User: Here are the two sequences.

The target, an HPt domain-containing protein from Mongoliitalea: MPINLNIIDVLAEGDIEFKNELVTALYNSLNEFKERYILGAREHDMAAIQEIRHKVKPSLSLFEMHELTRIVYEGKAILEENGFSPEFRDHLILFRQQVDQAIAYIKPLVEA

The starting nanobody: EVQLVESGGGLVQAGGSLRLSCVASGIDIGKSLIAWYRQPPGNERDWVATIHRGKSEYADSVKGRFTVSRDNAKNTLYLQMNSLEPEDTATYYCWDFFGLIWGQGTLVTVSS

Computed backbone of the complex, before any changes:
Amino acid sequence: MPINLNIIDVLAEGDIEFKNELVTALYNSLNEFKERYILGAREHDMAAIQEIRHKVKPSLSLFEMHELTRIVYEGKAILEENGFSPEFRDHLILFRQQVDQAIAYIKPLVEA
Amino acid sequence: EVQLVESGGGLVQAGGSLRLSCVASGIDIGKSLIAWYRQPPGNERDWVATIHRGKSEYADSVKGRFTVSRDNAKNTLYLQMNSLEPEDTATYYCWDFFGLIWGQGTLVTVSS
């Protein structure tokens, strides 16, 4: 599973309004992550990618998003070693697939 | 504008205690999900503890030694650190899930 949704239920403790706020915030964070990461890559802006990675990494950890976390760390290593290379371009395809999968997984809960 | 300001770090001997504070502005800490992270020298930031609505979670490495709490009237989050070990040496940060905002950090050095 791309996101451990049980953690959201544990944190909400039956408070439906707070659960909706958590879900909406995570959804918005993932969309911001996708948008700023891809923009940074398009503009060859390493600092922008580092900044958005830094901002969202705690959310990936908190909600046990292991596959996206792994891909993000692999992308960091590729970027630091090879820059905006063909290897980094391949990473972006995988990153987009994984972040889109996570967004799709949580989106139905935002609309509830 | 959301800001988080950590304080209370310092030099302490192994076995000692410190209490860190994180003062928030621009958000209501009682309606937010805020976490403590730490960055050991030369390493990545690691999750330490999270508090929401009186419920707290801890990384295994600090369970039983660290306690997170908050004072909503002062809009402040606390981290009580007991039985400190040299491995607890790090810069400690607050992070706000909803705003994706880091504090500037407070340095804790634990000497043997």

Where do they meet?

Advisor: On a mostly helical face of the target, where L11, F18, L22, A25, L26, P58 and F63 form a hydrophobic surface. The target's acidic E13 and D15 lie at one edge, and its basic K55, K57 and K76 at another. Numbering runs sequentially along each chain, without an antibody scheme. All structures and shifts in binding here are computed, not measured.

User: I'm deciding whether to order the F97V mutant. Does it bind better or worse than the starting design?

Advisor: Far worse, by prediction. In the binder's CDR3, F97 rests against the target's L22, A25, L26, S59 and F63. With valine, no reliable binding arrangement emerges, probably because it is too short to fill that space. The start remains the working design.

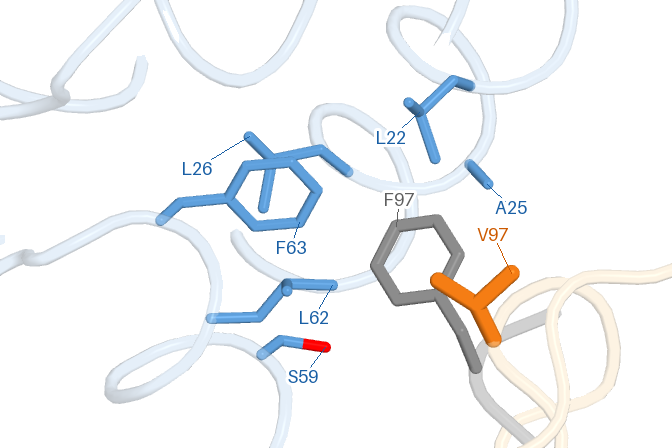
F97V beside target L22, A25, L26 and F63, with the old side chain gray, the new one orange and target residues blue. Throughout, dashed lines are the polar contacts of just the one model drawn; the text counts only contacts that most of the models share.

User: Would R53M, in CDR2, outcompete the working design?

Advisor: Plausibly not; they look evenly matched in the predictions. Arginine forms a salt bridge with target D15 and touches F18, while methionine only grazes D15. New contacts elsewhere, including binder W47 with target L62, may compensate. R53 stays.

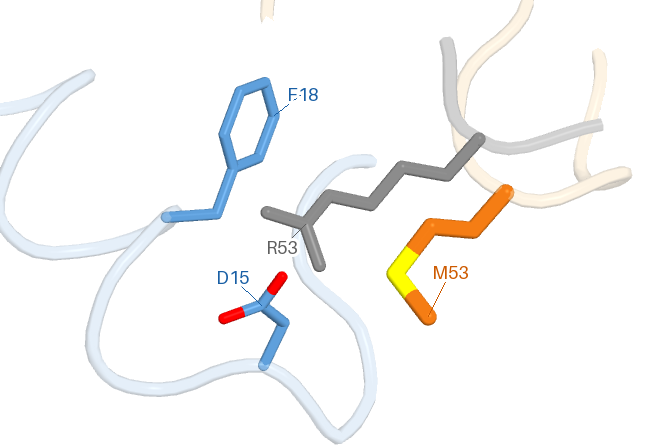
R53M near target D15 and F18.

User: Is F98L with L100F likely to make the binder stickier?

Advisor: No, binding is predicted to be about unchanged. In CDR3, L98 keeps target E21 and L22 but loses F18 and A25. F100 extends beyond target S29 to E32, I52, K55 and V56. The loss and gain may cancel, and neither change is kept.

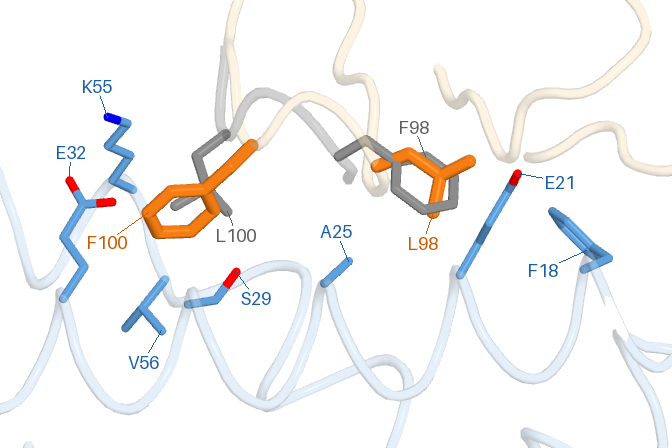
F98L and L100F with target F18, A25, S29 and K55.

User: Does K55G in the binder's CDR2 compromise recognition?

Advisor: No, predicted recognition improves. The lysine lies against target E13, whereas glycine makes no lasting contact, and binder R53 gains a salt bridge to target E21. Glycine's flexibility may let the loop settle more comfortably. This becomes the working design.

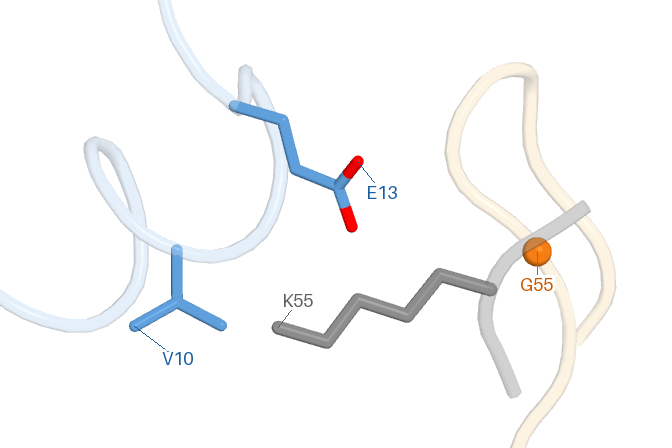
K55G near target V10 and E13.

User: Do D28T, E57A and L100E together favour binding or disfavour it?

Advisor: They strongly favour it in the model. Binder position 100 trades contact with target S29 for a salt bridge with target K55. Position 28 in CDR1 stays clear of the target, and A57 in CDR2 just brushes target L11. The nanobody also shifts: its L33 reaches target F18 and L22, its Y37 hydrogen-bonds to the P58 backbone, and its R53 lets go of F18 and E21. The new charge pair is an appealing explanation, but the changes are not separated. All three enter the working design.

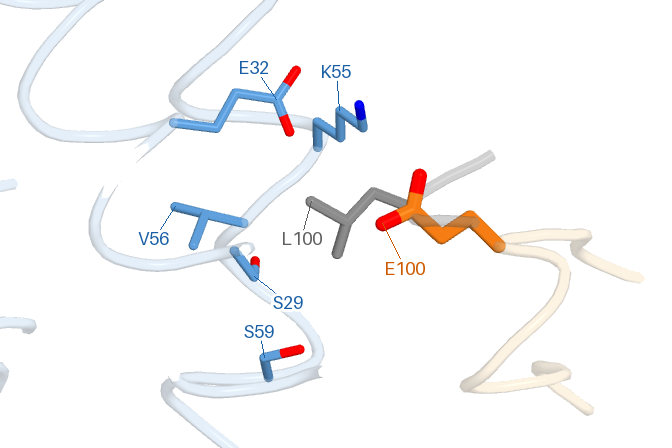
L100E with target S29, E32 and K55.

User: If I order H52V, should it bind better or worse?

Advisor: Much worse, the prediction says. Like histidine, valine at this CDR2 position touches target L11 and F18, while binder L33 swaps target F18 for L62. These contacts hardly explain so large a drop, though a short, nonpolar side chain may fit poorly here. H52 stays.

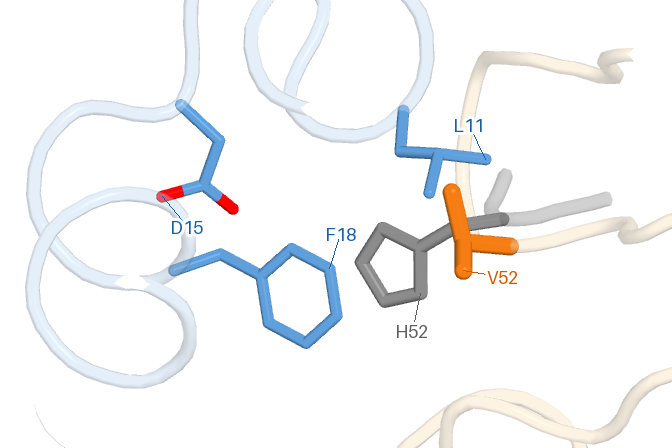
H52V with target L11, D15 and F18.

User: Would the L33G, F98N mutant outcompete the working design?

Advisor: No, it is expected to lose badly. L33 in CDR1 contacts target L11, F18 and L22, and F98 covers F18, E21, L22 and A25. The mutant has no dependable modelled fit, presumably because both changes strip hydrophobic surface from the same patch. Neither is kept.

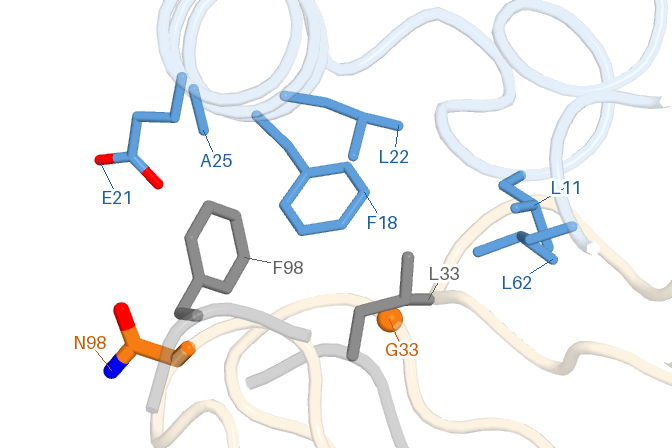
L33G and F98N, overlaid on the earlier design's pose, with target L11, F18 and L22.

User: Is L33I with F97P likely to be stickier?

Advisor: No, far less sticky by prediction, and the complex cannot be placed with confidence. Isoleucine branches closer to the backbone than L33 does. Proline constrains CDR3 and removes the ring that meets target L22, A25 and F63. Given F97V, I suspect the proline, but the two are not separated. Both are dropped.

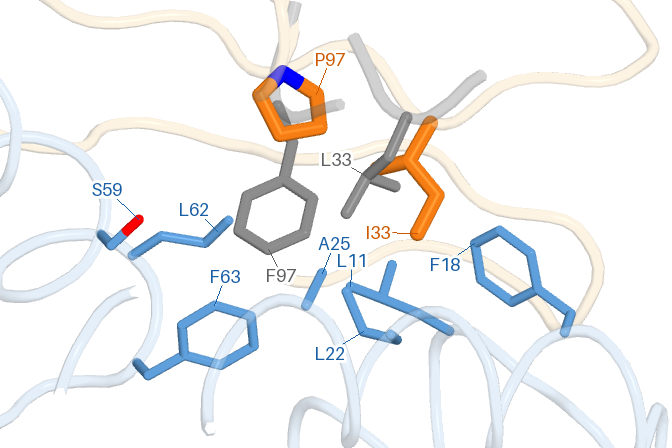
L33I and F97P, superimposed on the earlier design's pose, with target L11, L22 and F63.

User: Does I51V with W95F compromise recognition?

Advisor: Yes, severely in the model. Binder position 51 still skims target L11, and position 95 in CDR3 still meets P58. However, binder F97 exchanges target A25 for L62, and binder E100 sits less snugly against target K55. The smaller ring may unsettle CDR3, though valine could contribute. The working design stands.

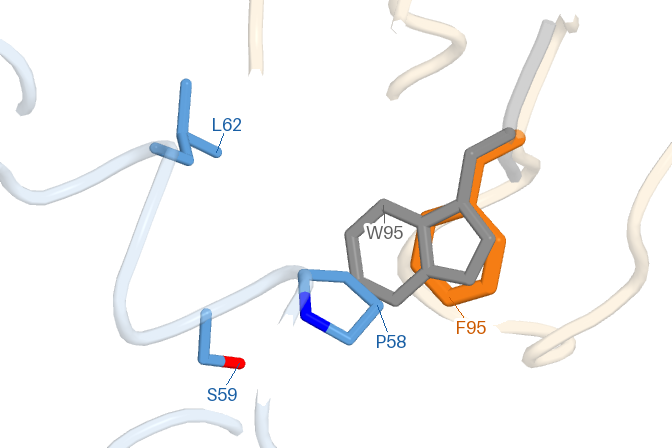
W95F with target P58, S59 and L62.

User: Does S56T favour binding or disfavour it?

Advisor: Neither, it seems from the prediction. Both residues at this CDR2 position only graze target V10 and L11, so the extra methyl probably matters little. A backbone hydrogen bond from binder G55 to target E13 appears without clear benefit. S56 stays.

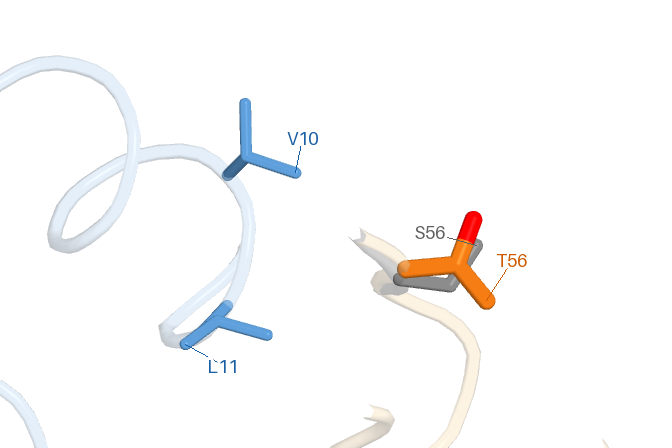
S56T near target V10 and L11.

User: What about ordering G55T, S56R and F97R together: better or worse?

Advisor: Worse; predicted binding drops sharply. Binder T55 touches target V10 and hydrogen-bonds to E13, while R56 loses serine's faint contacts. R97 keeps target L22 and A25 and hydrogen-bonds to S29 and S59, but loses F63. Binder E100 also ends up near the like-charged target E32. Putting a charge in a hydrophobic spot may be costly, though no change is isolated. None is kept.

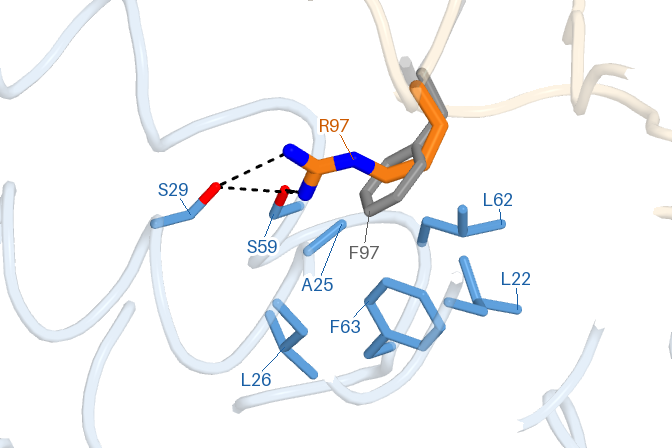
F97R with target L22, S29, S59 and F63.

User: Would L33P outcompete the working design?

Advisor: No, it is predicted to lose by a wide margin. Proline still touches target F18 and L22 but misses L11, and binder E100 packs less closely with target K55. Leucine's reach probably matters, and proline may also distort the backbone. L33 stays.

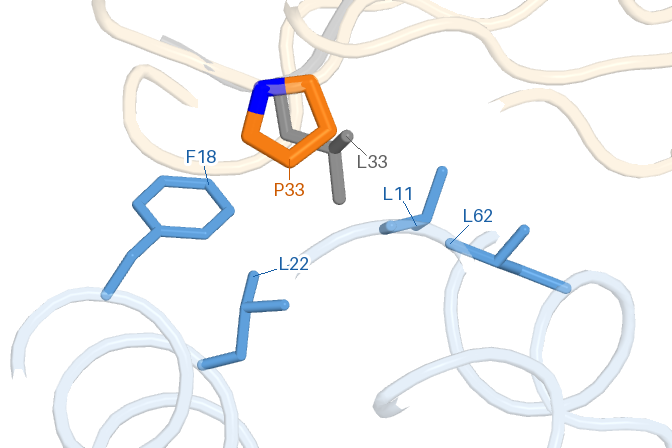
L33P with target L11, F18 and L22.

User: Are L33N, T50G and S56N together likely to make it stickier?

Advisor: No, much less sticky in the model, with no trustworthy bound arrangement. Binder L33 and T50 both lean on target L11, which S56 brushes. A polar amide at 33 and no side chain at 50 plausibly leave that leucine poorly covered, but the blame cannot be divided. All are dropped.

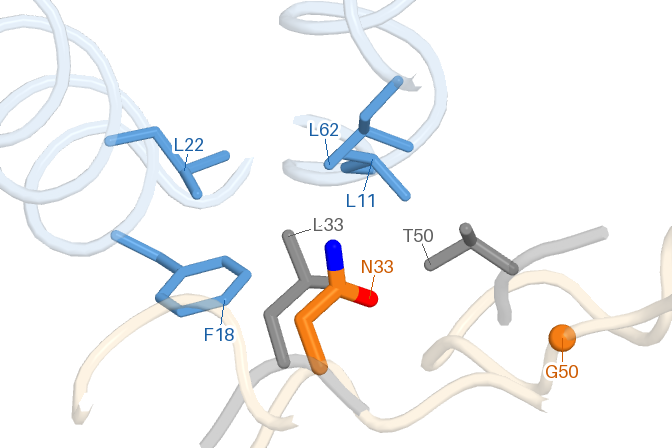
L33N and T50G with target L11, F18 and L22.

User: Do I51R, G55V and E100I compromise recognition?

Advisor: Yes, predicted recognition suffers greatly. Binder R51 loses a faint contact with target L11, and V55 presses against target V10 and E13. I100 still touches target K55 but cannot form the salt bridge. Losing that pair or stiffening CDR2 could each contribute. The working design holds.

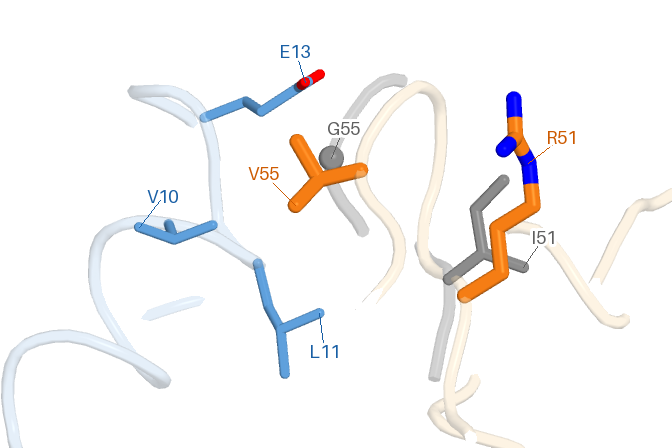
I51R and G55V near target V10, L11 and E13.

User: Does H52R with G99L favour binding or disfavour it?

Advisor: It favours predicted binding. Arginine keeps histidine's contacts with target L11 and F18, then adds a salt bridge to D15 and a hydrogen bond to the A12 backbone. Binder G54 and G55 gain backbone hydrogen bonds to target E13, although binder L33 loses F18. Position 99 in CDR3 makes no sustained target contact either way. Arginine's long stem and charged tip seem suited to this hydrophobic-to-acidic boundary, but an indirect effect of L99 remains possible. Both join the working design.

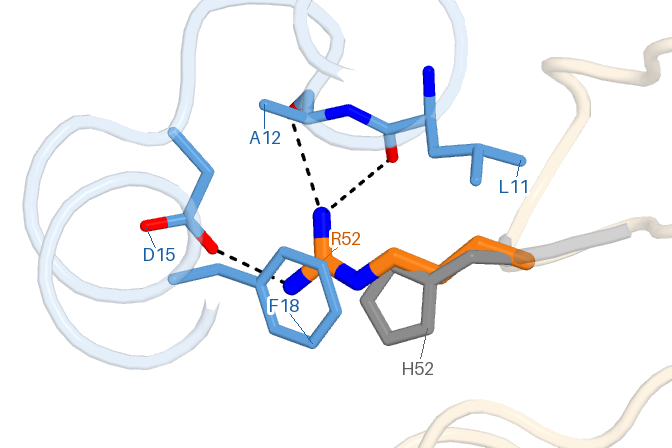
H52R with target L11, A12, D15 and F18.

User: Should I order W95Y? Does it bind better or worse?

Advisor: Worse; computed binding drops. Tyrosine still meets target P58, but binder F97 loses target A25 and L26 while picking up S59. As in the mutant containing W95F, a smaller ring accompanies altered F97 contacts, suggesting that tryptophan helps position the loop. W95 stays.

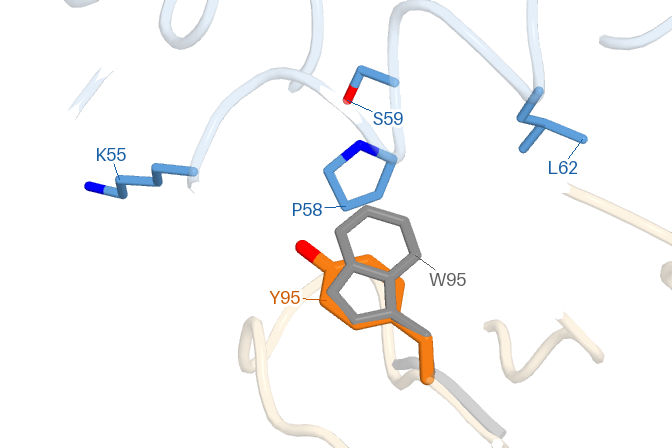
W95Y with target K55, P58 and S59.

User: Would G54D with F97N outcompete the working design?

Advisor: No, it is expected to lose heavily, and no convincing complex forms in the model. Binder G54 hydrogen-bonds through its backbone to target E13, which aspartate might repel. Asparagine removes the ring lying against target L22, A25, L26 and F63. Either could be responsible, and neither is kept.

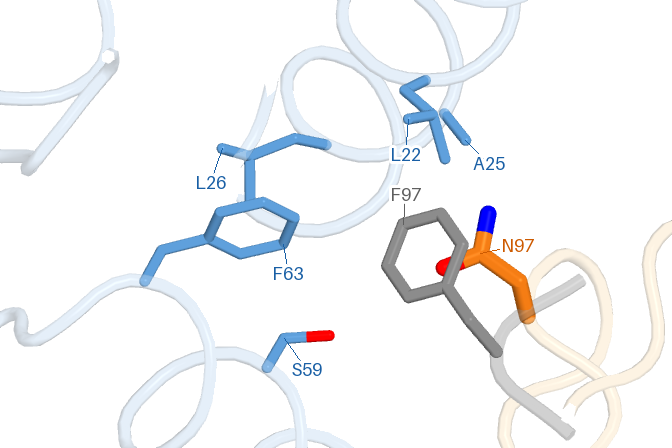
F97N with target L22, A25, L26 and F63.

User: Which design comes out best overall?

Advisor: The one carrying D28T, H52R, K55G, E57A, G99L and L100E. It is predicted to bind far better than the start, with a confidently modelled interface.

Its sequence: EVQLVESGGGLVQAGGSLRLSCVASGITIGKSLIAWYRQPPGNERDWVATIRRGGSAYADSVKGRFTVSRDNAKNTLYLQMNSLEPEDTATYYCWDFFLEIWGQGTLVTVSS

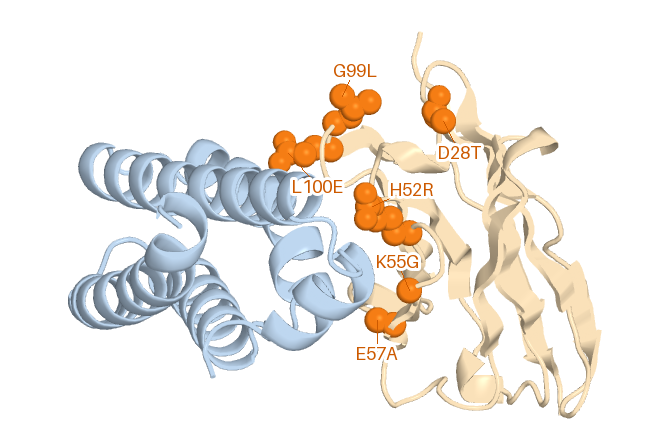
The final complex, with the target pale blue, the binder pale orange and side chains that differ from the start as orange spheres.

User: So what does this target want from a binder?

Advisor: The predictions favour a hydrophobic centre with matched charges at its edges. In the centre, they favour binder F97 against target L22, A25, L26 and F63, binder L33 against target L11 and L22, and binder W95 on target P58. Binder F98 covers target F18, though leucine is tolerated there alongside L100F. Framework Y37, W47 and W102 contact the target's P58 to E64 stretch, and binder E44 pairs with target K57 and K76, but these positions are untested.

At the edges, the predictions favour binder R52 facing target D15, binder E100 facing target K55, and a flexible glycine at binder position 55. Only that glycine's benefit is isolated. Binder R53M and S56T make little predicted difference.

They argue against valine at binder position 52, proline at 33 and a smaller ring at 95. Above all, avoid replacing F97 with something small, polar or charged: every mutant lacking that ring is predicted to bind far worse.